Q: What surface of the target, the quinol monooxygenase YgiN from Bacteroidota, does this minibinder cover?

Target: MQSTNNISLTAEIKILPGFEKEVLASAEMVWIATRKEIGCEAFLFNMKKEEPHVIVFFEVFKSQADFDAHVGFDHTVTFINFLKGKVVGDGPSLTFLNQYKD

Starting binder: SPEILEKFLEIIEEEYEEAKEKGDEPAIEAFEAVIELFDEMKEEGHSDFNIFLTVFEFMDEQVEEGEEKGEPEVVEHMDEALDDIMEFLEQQ

Here is the predicted structure of the unmutated complex.
């Protein structure tokens, strides 16, 4: 039941108390940069309604190669390193999805 | 991007000038340290994103330090600059 070639996922970032401003600022910057990637189809920046300290990125990349490129870009690497010590688990929690219908 | 980093510095400099107009010496000193950090990192060839994150984190530290030292001028001016930066980013 494979419907597309793209890579769909959520990235959940639970901000530790006292780090809200800087993590949100860094998330804004990575959001701006990622949307300029040729291989990025969607990069939606959300906060959980009932947990406003939890970022959820909804991400779609055109292919596995485009997702792999995203992971290796300087803005992604810089962002992930910045999260260490500021968020639960020192980084985003990823959930990969099969896009059933678009 | 160059435009975002330029706007970031512009916001910082605007609040620095306001601190200077008011004679808020602790805030003036804090902003001079922020601008010096920005300039040093740019001259050393750090990426725009690294400059942004490092300078932003340093500004947050200045707010915390100002609260601990009882320097409300540092807290007020630095928080205003940080809020303006967040507002700018939200508009992107």
């Amino acid at each position: 039941m494979q419907s597309t070639n793209n890579i769909s996922l959520t990235a959940e970032i639970k901000i530790l108390p006292g780090f809200e401003k800087e993590v949100l600022a860094s998330a804004e910057m990575v959001w701006i940069a990622t949307r300029k990637e040729i291989g990025c189809e969607a990069f939606l920046f959300n906060m959980k309604k009932e947990e406003p300290h939890v970022i959820v990125f909804f991400e779609v990349f055109k292919s596995q190669a485009d997702f792999d490129a995203h992971v290796g870009f300087d803005h992604t690497v810089t962002f992930i390193n910045f999260l260490k010590g500021k968020v639960v688990g020192d980084g985003p929690s990823l959930t990969f999805l099969n896009q059933y219908k678009d | 991007s160059p435009e975002i980093l330029e706007k970031f510095l512009e916001i910082i400099e605007e609040e620095y000038e306001e601190a200077k107009e008011k004679g808020d010496e602790p805030a003036i000193e804090a902003f001079e340290a922020v601008i010096e950090l920005f300039d040093e990192m740019k001259e050393e060839g750090h990426s725009d994103f690294n400059i942004f994150l490092t300078v932003f984190e340093f500004m947050d530290e200045q707010v915390e330090e100002g609260e601990e030292k009882g320097e409300p001028e540092v807290v007020e001016h630095m928080d205003e600059a940080l809020d303006d930066i967040m507002e700018f980013l939200e508009q992107q």

A: It covers two helical stretches, around target residues 21–32 and 75–82, mainly using its third and fourth helices. All structures and outcomes here are computed predictions, not laboratory measurements. Each trial is compared with the baseline, the best design so far.

Q: The first trial is F49Y. Binder F49, in helix 3, rests against target M29, V30, H75, T78 and F79. Should this be considered a downgrade?

A: Yes, a predicted downgrade. Tyrosine keeps M29, H75 and T78 but loses V30 and F79. Its added hydroxyl probably fits poorly in this largely nonpolar pocket.

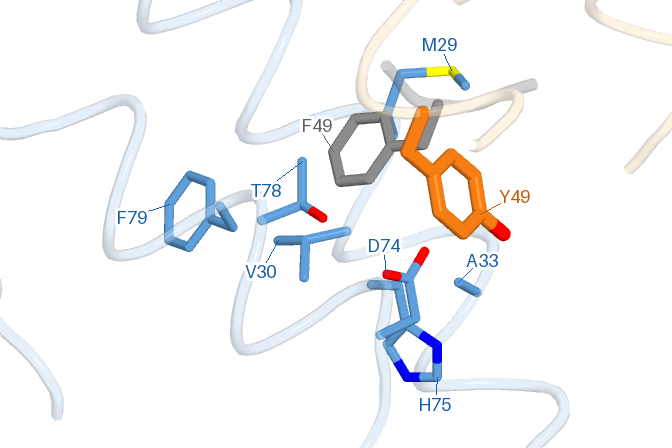
F49Y near target M29, V30 and F79, with the old side chain gray, the new one orange and target residues blue. In every panel, a dashed line is a polar contact in that particular model; a bond that most other predictions lack is treated as absent in the text.

Q: Binder N50 only grazes target T78. Is N50L an upgrade?

A: Yes, a predicted upgrade, and it becomes the baseline. Leucine also just grazes T78, so the contacts don't explain the gain. It may help that leucine favors a helix more than asparagine does.

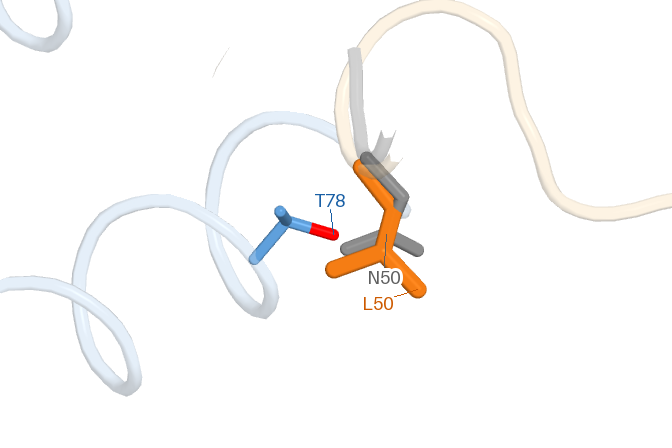
N50L beside target T78.

Q: Binder I4, in helix 1, touches target M29 and I32. Binder E57 lies against target F82, near the like-charged E22, and forms a salt bridge with K86. How does I4F with E57W fare?

A: Far worse in the prediction, with no reliable binding arrangement. Tryptophan cannot form that salt bridge, and either large ring might crowd the interface, but their effects cannot be separated.

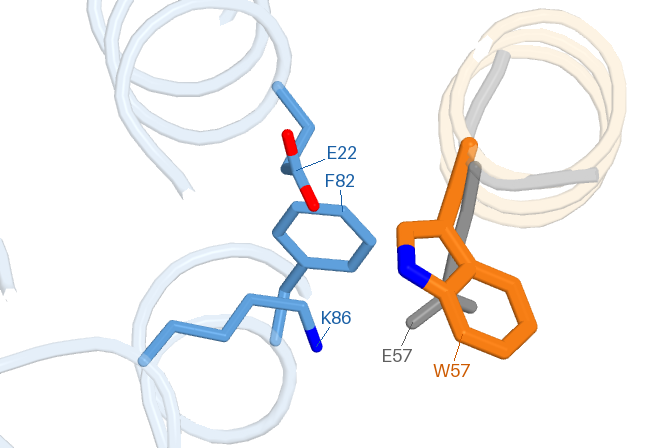
E57W with target E22, F82 and K86.

Q: Binder E90, in helix 4, sits near target E28, another negative charge. Is E90Q a downgrade?

A: No, essentially a lateral move in the prediction, and the baseline stays. Glutamine removes the charge but hardly reaches E28. Relieving that repulsion alone apparently offers little.

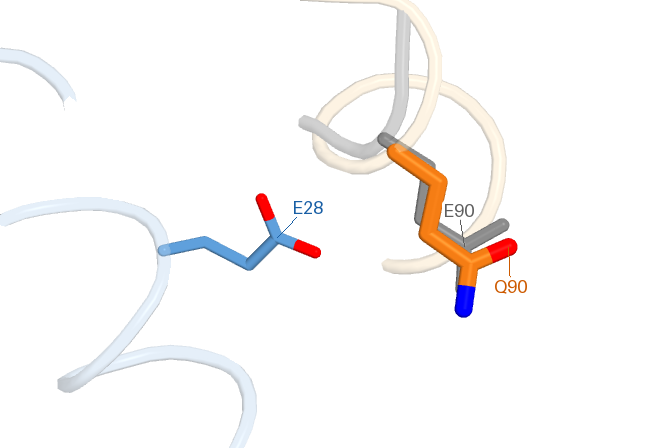
E90Q beside target E28.

Q: Binder F52 lies against target A25 and M29. Is F52R an upgrade?

A: No, a large predicted downgrade, leaving the binder's placement uncertain. Arginine likely brings a charge onto a nonpolar patch that cannot compensate for the water it must shed.

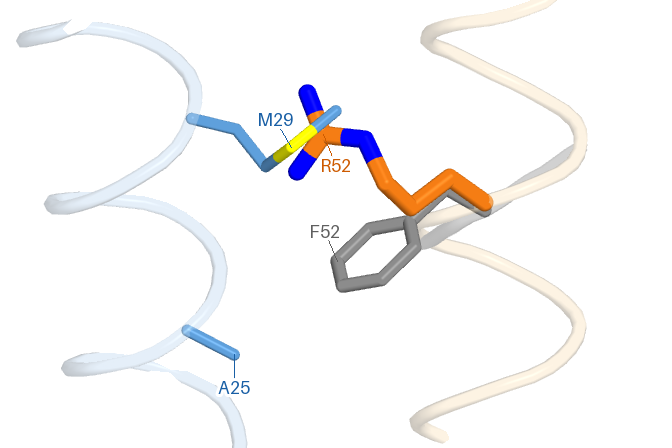
F52R, overlaid on the earlier design's pose, with target A25 and M29.

Q: How does F49G fare, removing the binder ring that sits among target M29, V30, H75, T78 and F79?

A: It is predicted to fare far worse. Only a faint contact with M29 remains. Glycine presumably leaves the pocket empty and may also loosen the binder's helix.

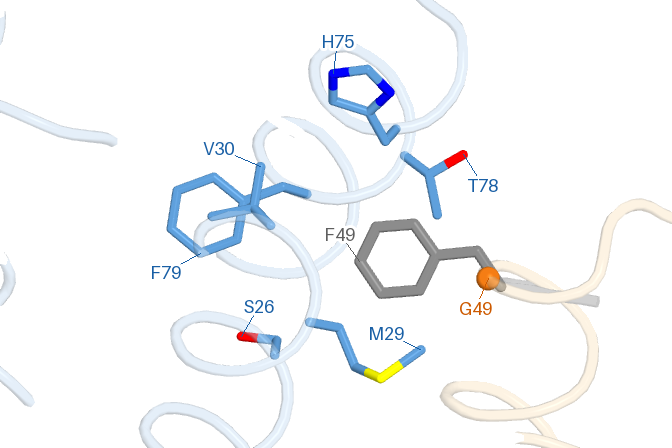
F49G with target M29, V30, H75, T78 and F79.

Q: The next trial pairs F49M, in that same pocket, with E64H, where the binder's glutamate has no lasting target contact. Is this a downgrade?

A: No, a large predicted upgrade, and both substitutions enter the baseline. M49 keeps the phenylalanine's partners, binder L53 gains target T78, and H64 still makes no lasting contact. Flexible, nonpolar methionine may fill the pocket more comfortably than a rigid ring, but neither substitution is tried alone, so the credit stays with the pair.

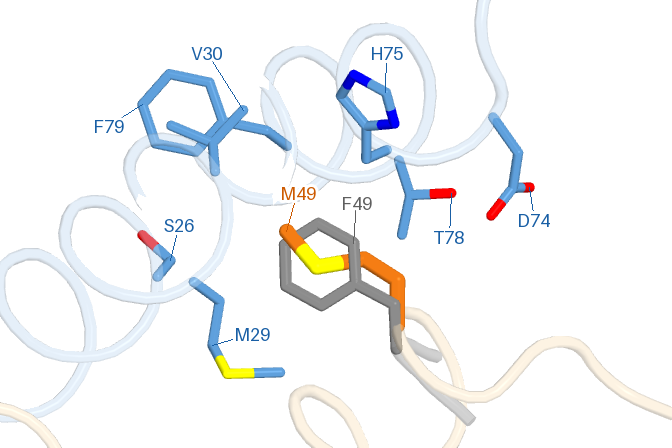
F49M with target M29, V30, H75, T78 and F79.

Q: Binder F56 covers target K21, E22 and A25. Is F56L an upgrade?

A: No, a predicted downgrade. Leucine retains only E22, and binder M86 loses target K21. The broad ring seems better able to span A25 and the carbon stems of the charged residues.

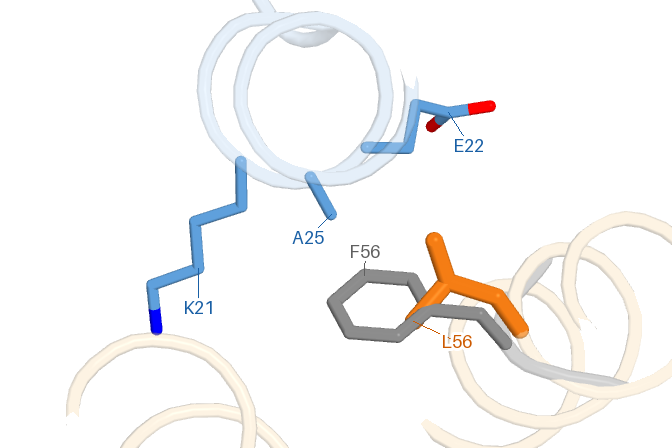
F56L with target K21, E22 and A25.

Q: Binder D60 sits close to the like-charged target E22. How does D60N fare?

A: It is predicted to fare worse. Asparagine only brushes K21 and E22, and binder L53 loses target T78. The aspartate's attraction to nearby K21 may outweigh its repulsion from E22.

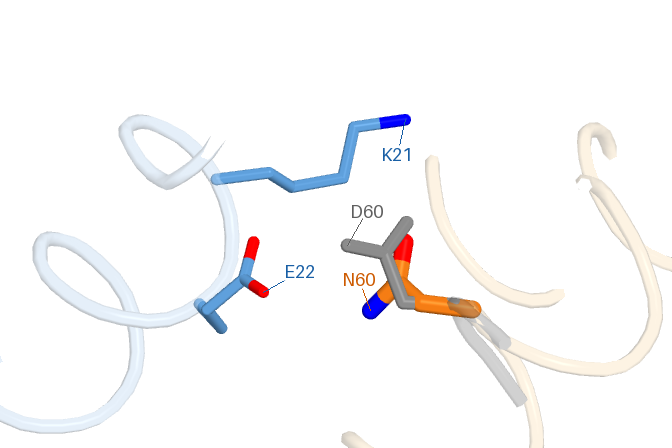
D60N with target K21 and E22.

Q: Binder L53 touches target S26, T78 and F82, while binder F56 covers K21, E22 and A25. Is L53Y with F56P a downgrade?

A: Yes, a large predicted downgrade, with no dependable placement on the target. Proline could disrupt helix 3 and tyrosine could overfill its site; either or both may be responsible.

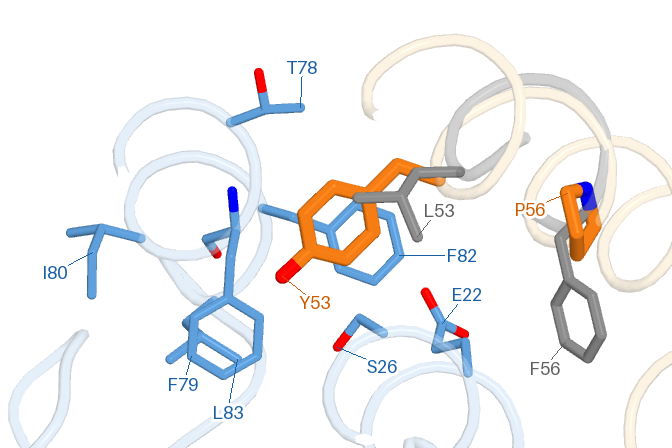
L53Y and F56P, overlaid on the earlier design's pose, with target E22, S26, T78 and F82.

Q: Binder L89, in helix 4, rests against target A25 and E28. Is L89K an upgrade?

A: No, a large predicted downgrade. Lysine touches E28 without forming a salt bridge and loses A25. Binder L53 also loses target T78, and binder E90 is no longer close to E28. Despite the neighboring acid, this site seems to prefer a nonpolar side chain.

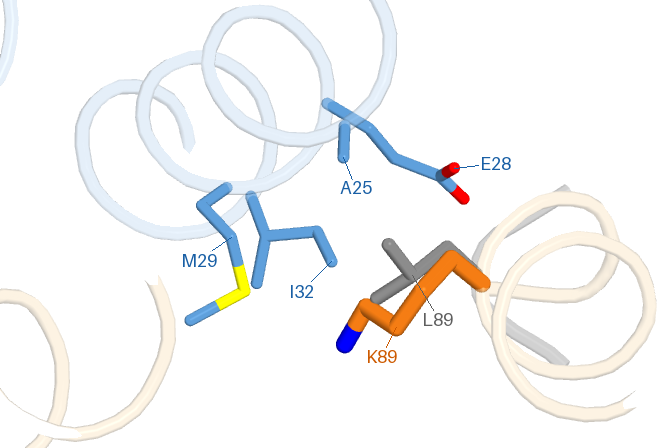
L89K with target A25, E28, M29 and I32.

Q: How does L89A fare, shortening that same leucine beside target A25 and E28?

A: It is predicted to fare worse, though less severely than lysine. Alanine keeps E28 but loses A25, and binder M86 loses target K21. Losing nonpolar bulk probably costs something, and adding charge costs more.

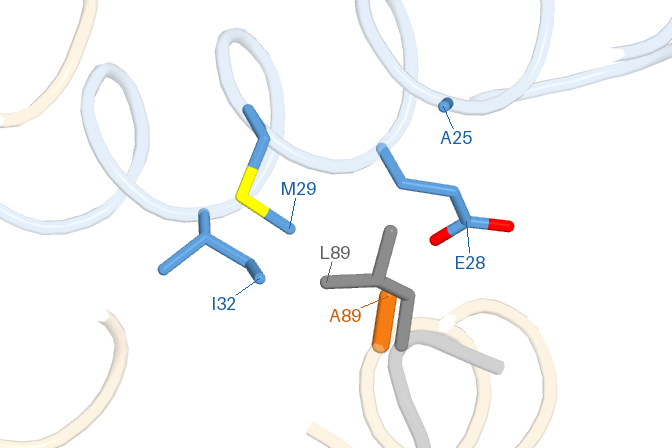
L89A with target A25, E28, M29 and I32.

Q: Now F56K replaces the binder ring over target K21, E22 and A25, while E90H replaces the binder acid near target E28. Is the pair a downgrade?

A: Yes, a large predicted downgrade, and no trustworthy arrangement emerges. Lysine gives up the ring and may repel K21, though this trial alone cannot assign blame.

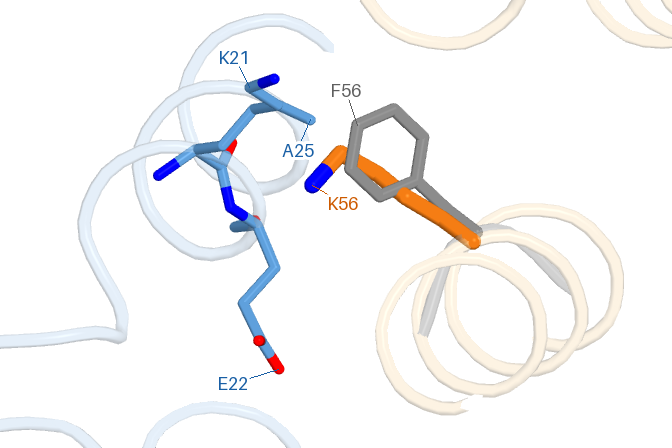
F56K, overlaid on the earlier design's pose, with target K21, E22 and A25.

Q: Is E90H alone an upgrade over the glutamate near target E28?

A: Yes, a predicted upgrade, and it joins the baseline. Histidine forms a hydrogen bond with E28, although binder M86 loses target K21. Since glutamine changes little, the new bond probably matters more than removing the charge. This also points to F56K as the main problem in the previous pair.

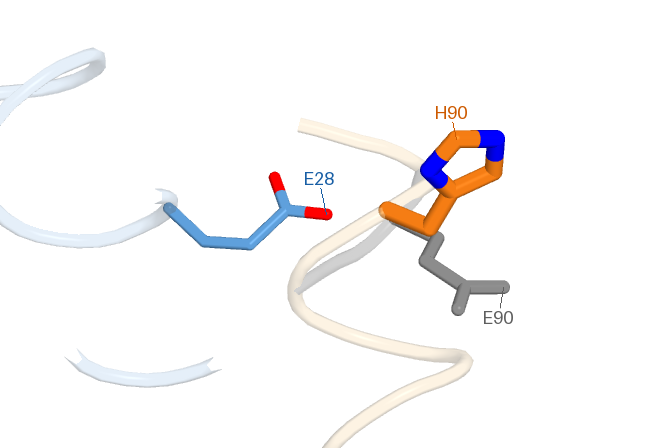
E90H beside target E28.

Q: In this baseline, binder L53 touches target S26 and F82. How does L53K fare?

A: Far worse in the prediction, which finds no convincing binding position. Lysine likely puts an unpartnered charge into a sheltered spot between the target's helices.

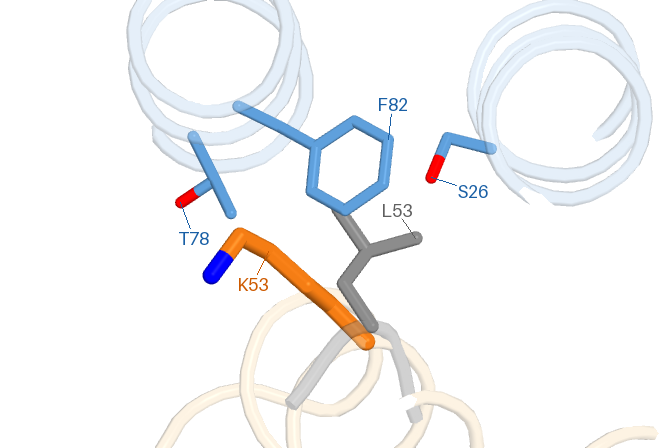
L53K with target S26, T78 and F82.

Q: Binder D83 forms a salt bridge with target K21. Is D83W a downgrade?

A: No, essentially a lateral move in the prediction, so D83 stays. Tryptophan lies against K21, and binder D60 gains a salt bridge to that lysine. These contacts plausibly offset the lost one.

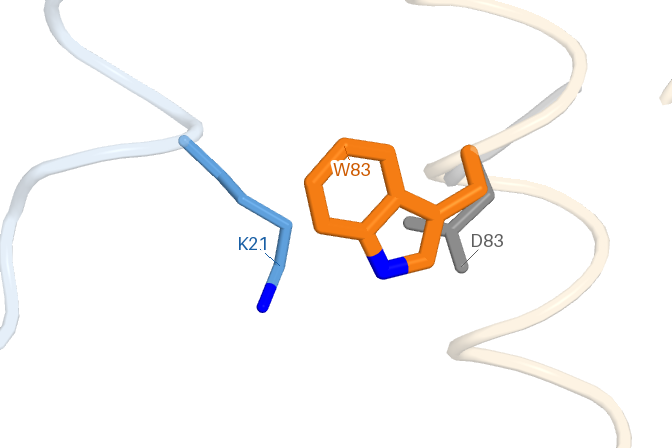
D83W beside target K21.

Q: Binder L53 meets target S26 and F82, and binder L82 just brushes target K21. Is L53F with L82F an upgrade?

A: No, a large predicted downgrade. Binder F53 adds target M29, T78 and F79, and the new ring at 82 leans on K21. Binder M49 gains target H75 but loses V30 and F79, binder L89 gains target M29, and binder D83 loses its salt bridge. The added bulk seems to displace useful contacts.

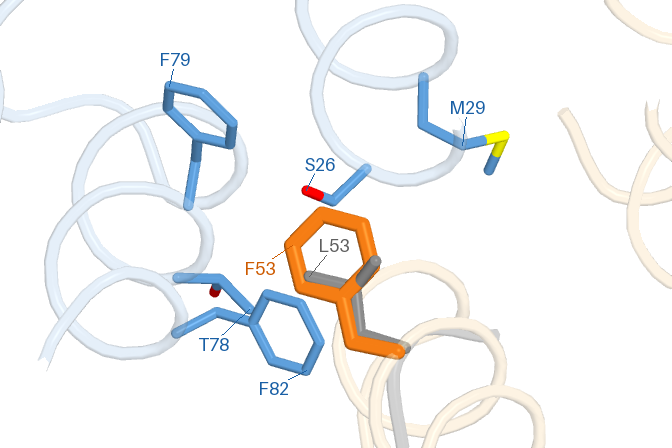
L53F with target S26, M29, T78, F79 and F82.

Q: How does L53F fare alone, replacing the leucine against target S26 and F82?

A: It is predicted to fare worse, though less so than the pair. The ring makes the same contacts, binder M49 and L89 shift as before, and the D83 salt bridge survives. F53 probably intrudes on M49's pocket, with L82F adding a further cost in the pair.

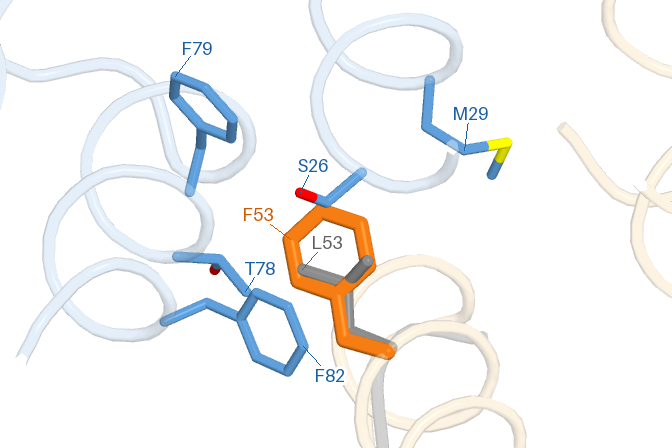
L53F alone, with target S26, M29, T78, F79 and F82.

Q: Is L82I a downgrade, given that binder L82 scarcely reaches target K21?

A: No, essentially a lateral move in the prediction, and the baseline stays. Isoleucine makes similarly faint contact, so a like-sized side chain appears tolerable.

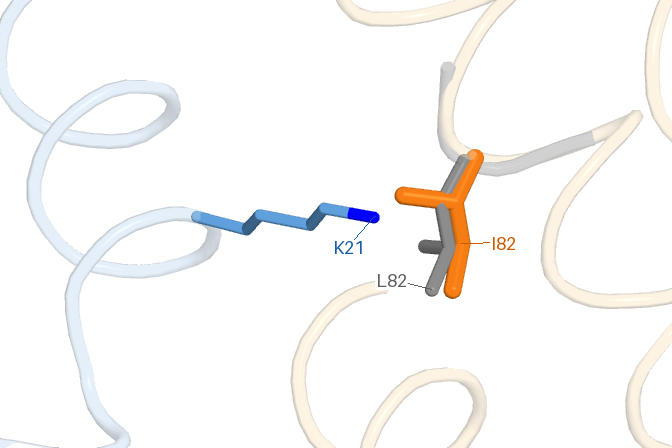
L82I beside target K21.

Q: Which design is best overall?

A: The one carrying F49M, N50L, E64H and E90H, predicted to be far better than the start, with a confidently modelled interface. In it, binder L50 rests against target T78, and binder S47 forms a hydrogen bond with target D74.

Final binder: SPEILEKFLEIIEEEYEEAKEKGDEPAIEAFEAVIELFDEMKEEGHSDMLIFLTVFEFMDEQVHEGEEKGEPEVVEHMDEALDDIMEFLHQQ

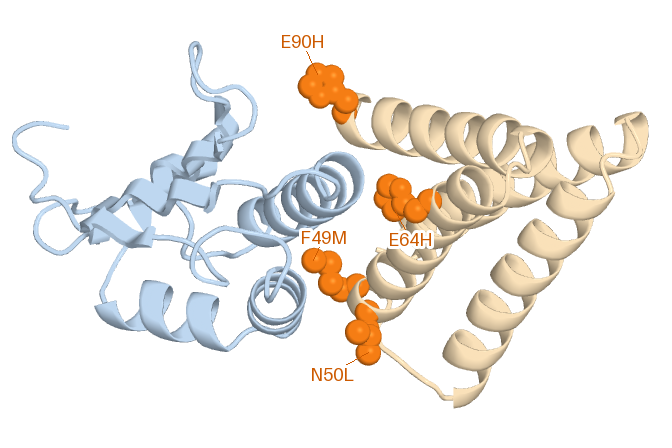
The final complex, with the target pale blue, the binder pale orange and side chains that differ from the start as orange spheres.

Q: What does this target want from a binder?

A: The predictions favor a well-fitted nonpolar face on helix 3. Binder position 49 needs to fill the pocket at target M29, V30, T78 and F79, and the best design uses methionine, introduced together with H64. They also favor leucine at binder 50 and 53, and retaining phenylalanine at 52 and 56 around target A25. On helix 4, leucine at 89 helps cover A25 as well.

At the edges, the predictions favor histidine at binder 90 for target E28, and aspartate over asparagine at 60, near target K21. Binder 83 accepts aspartate or tryptophan, and 82 leucine or isoleucine.

They disfavor positive charges at binder 52, 53, 89 and probably 56, smaller side chains at 56 and 89, glycine or tyrosine at 49, and phenylalanine at 53, where extra contacts appear to come at a neighbor's expense.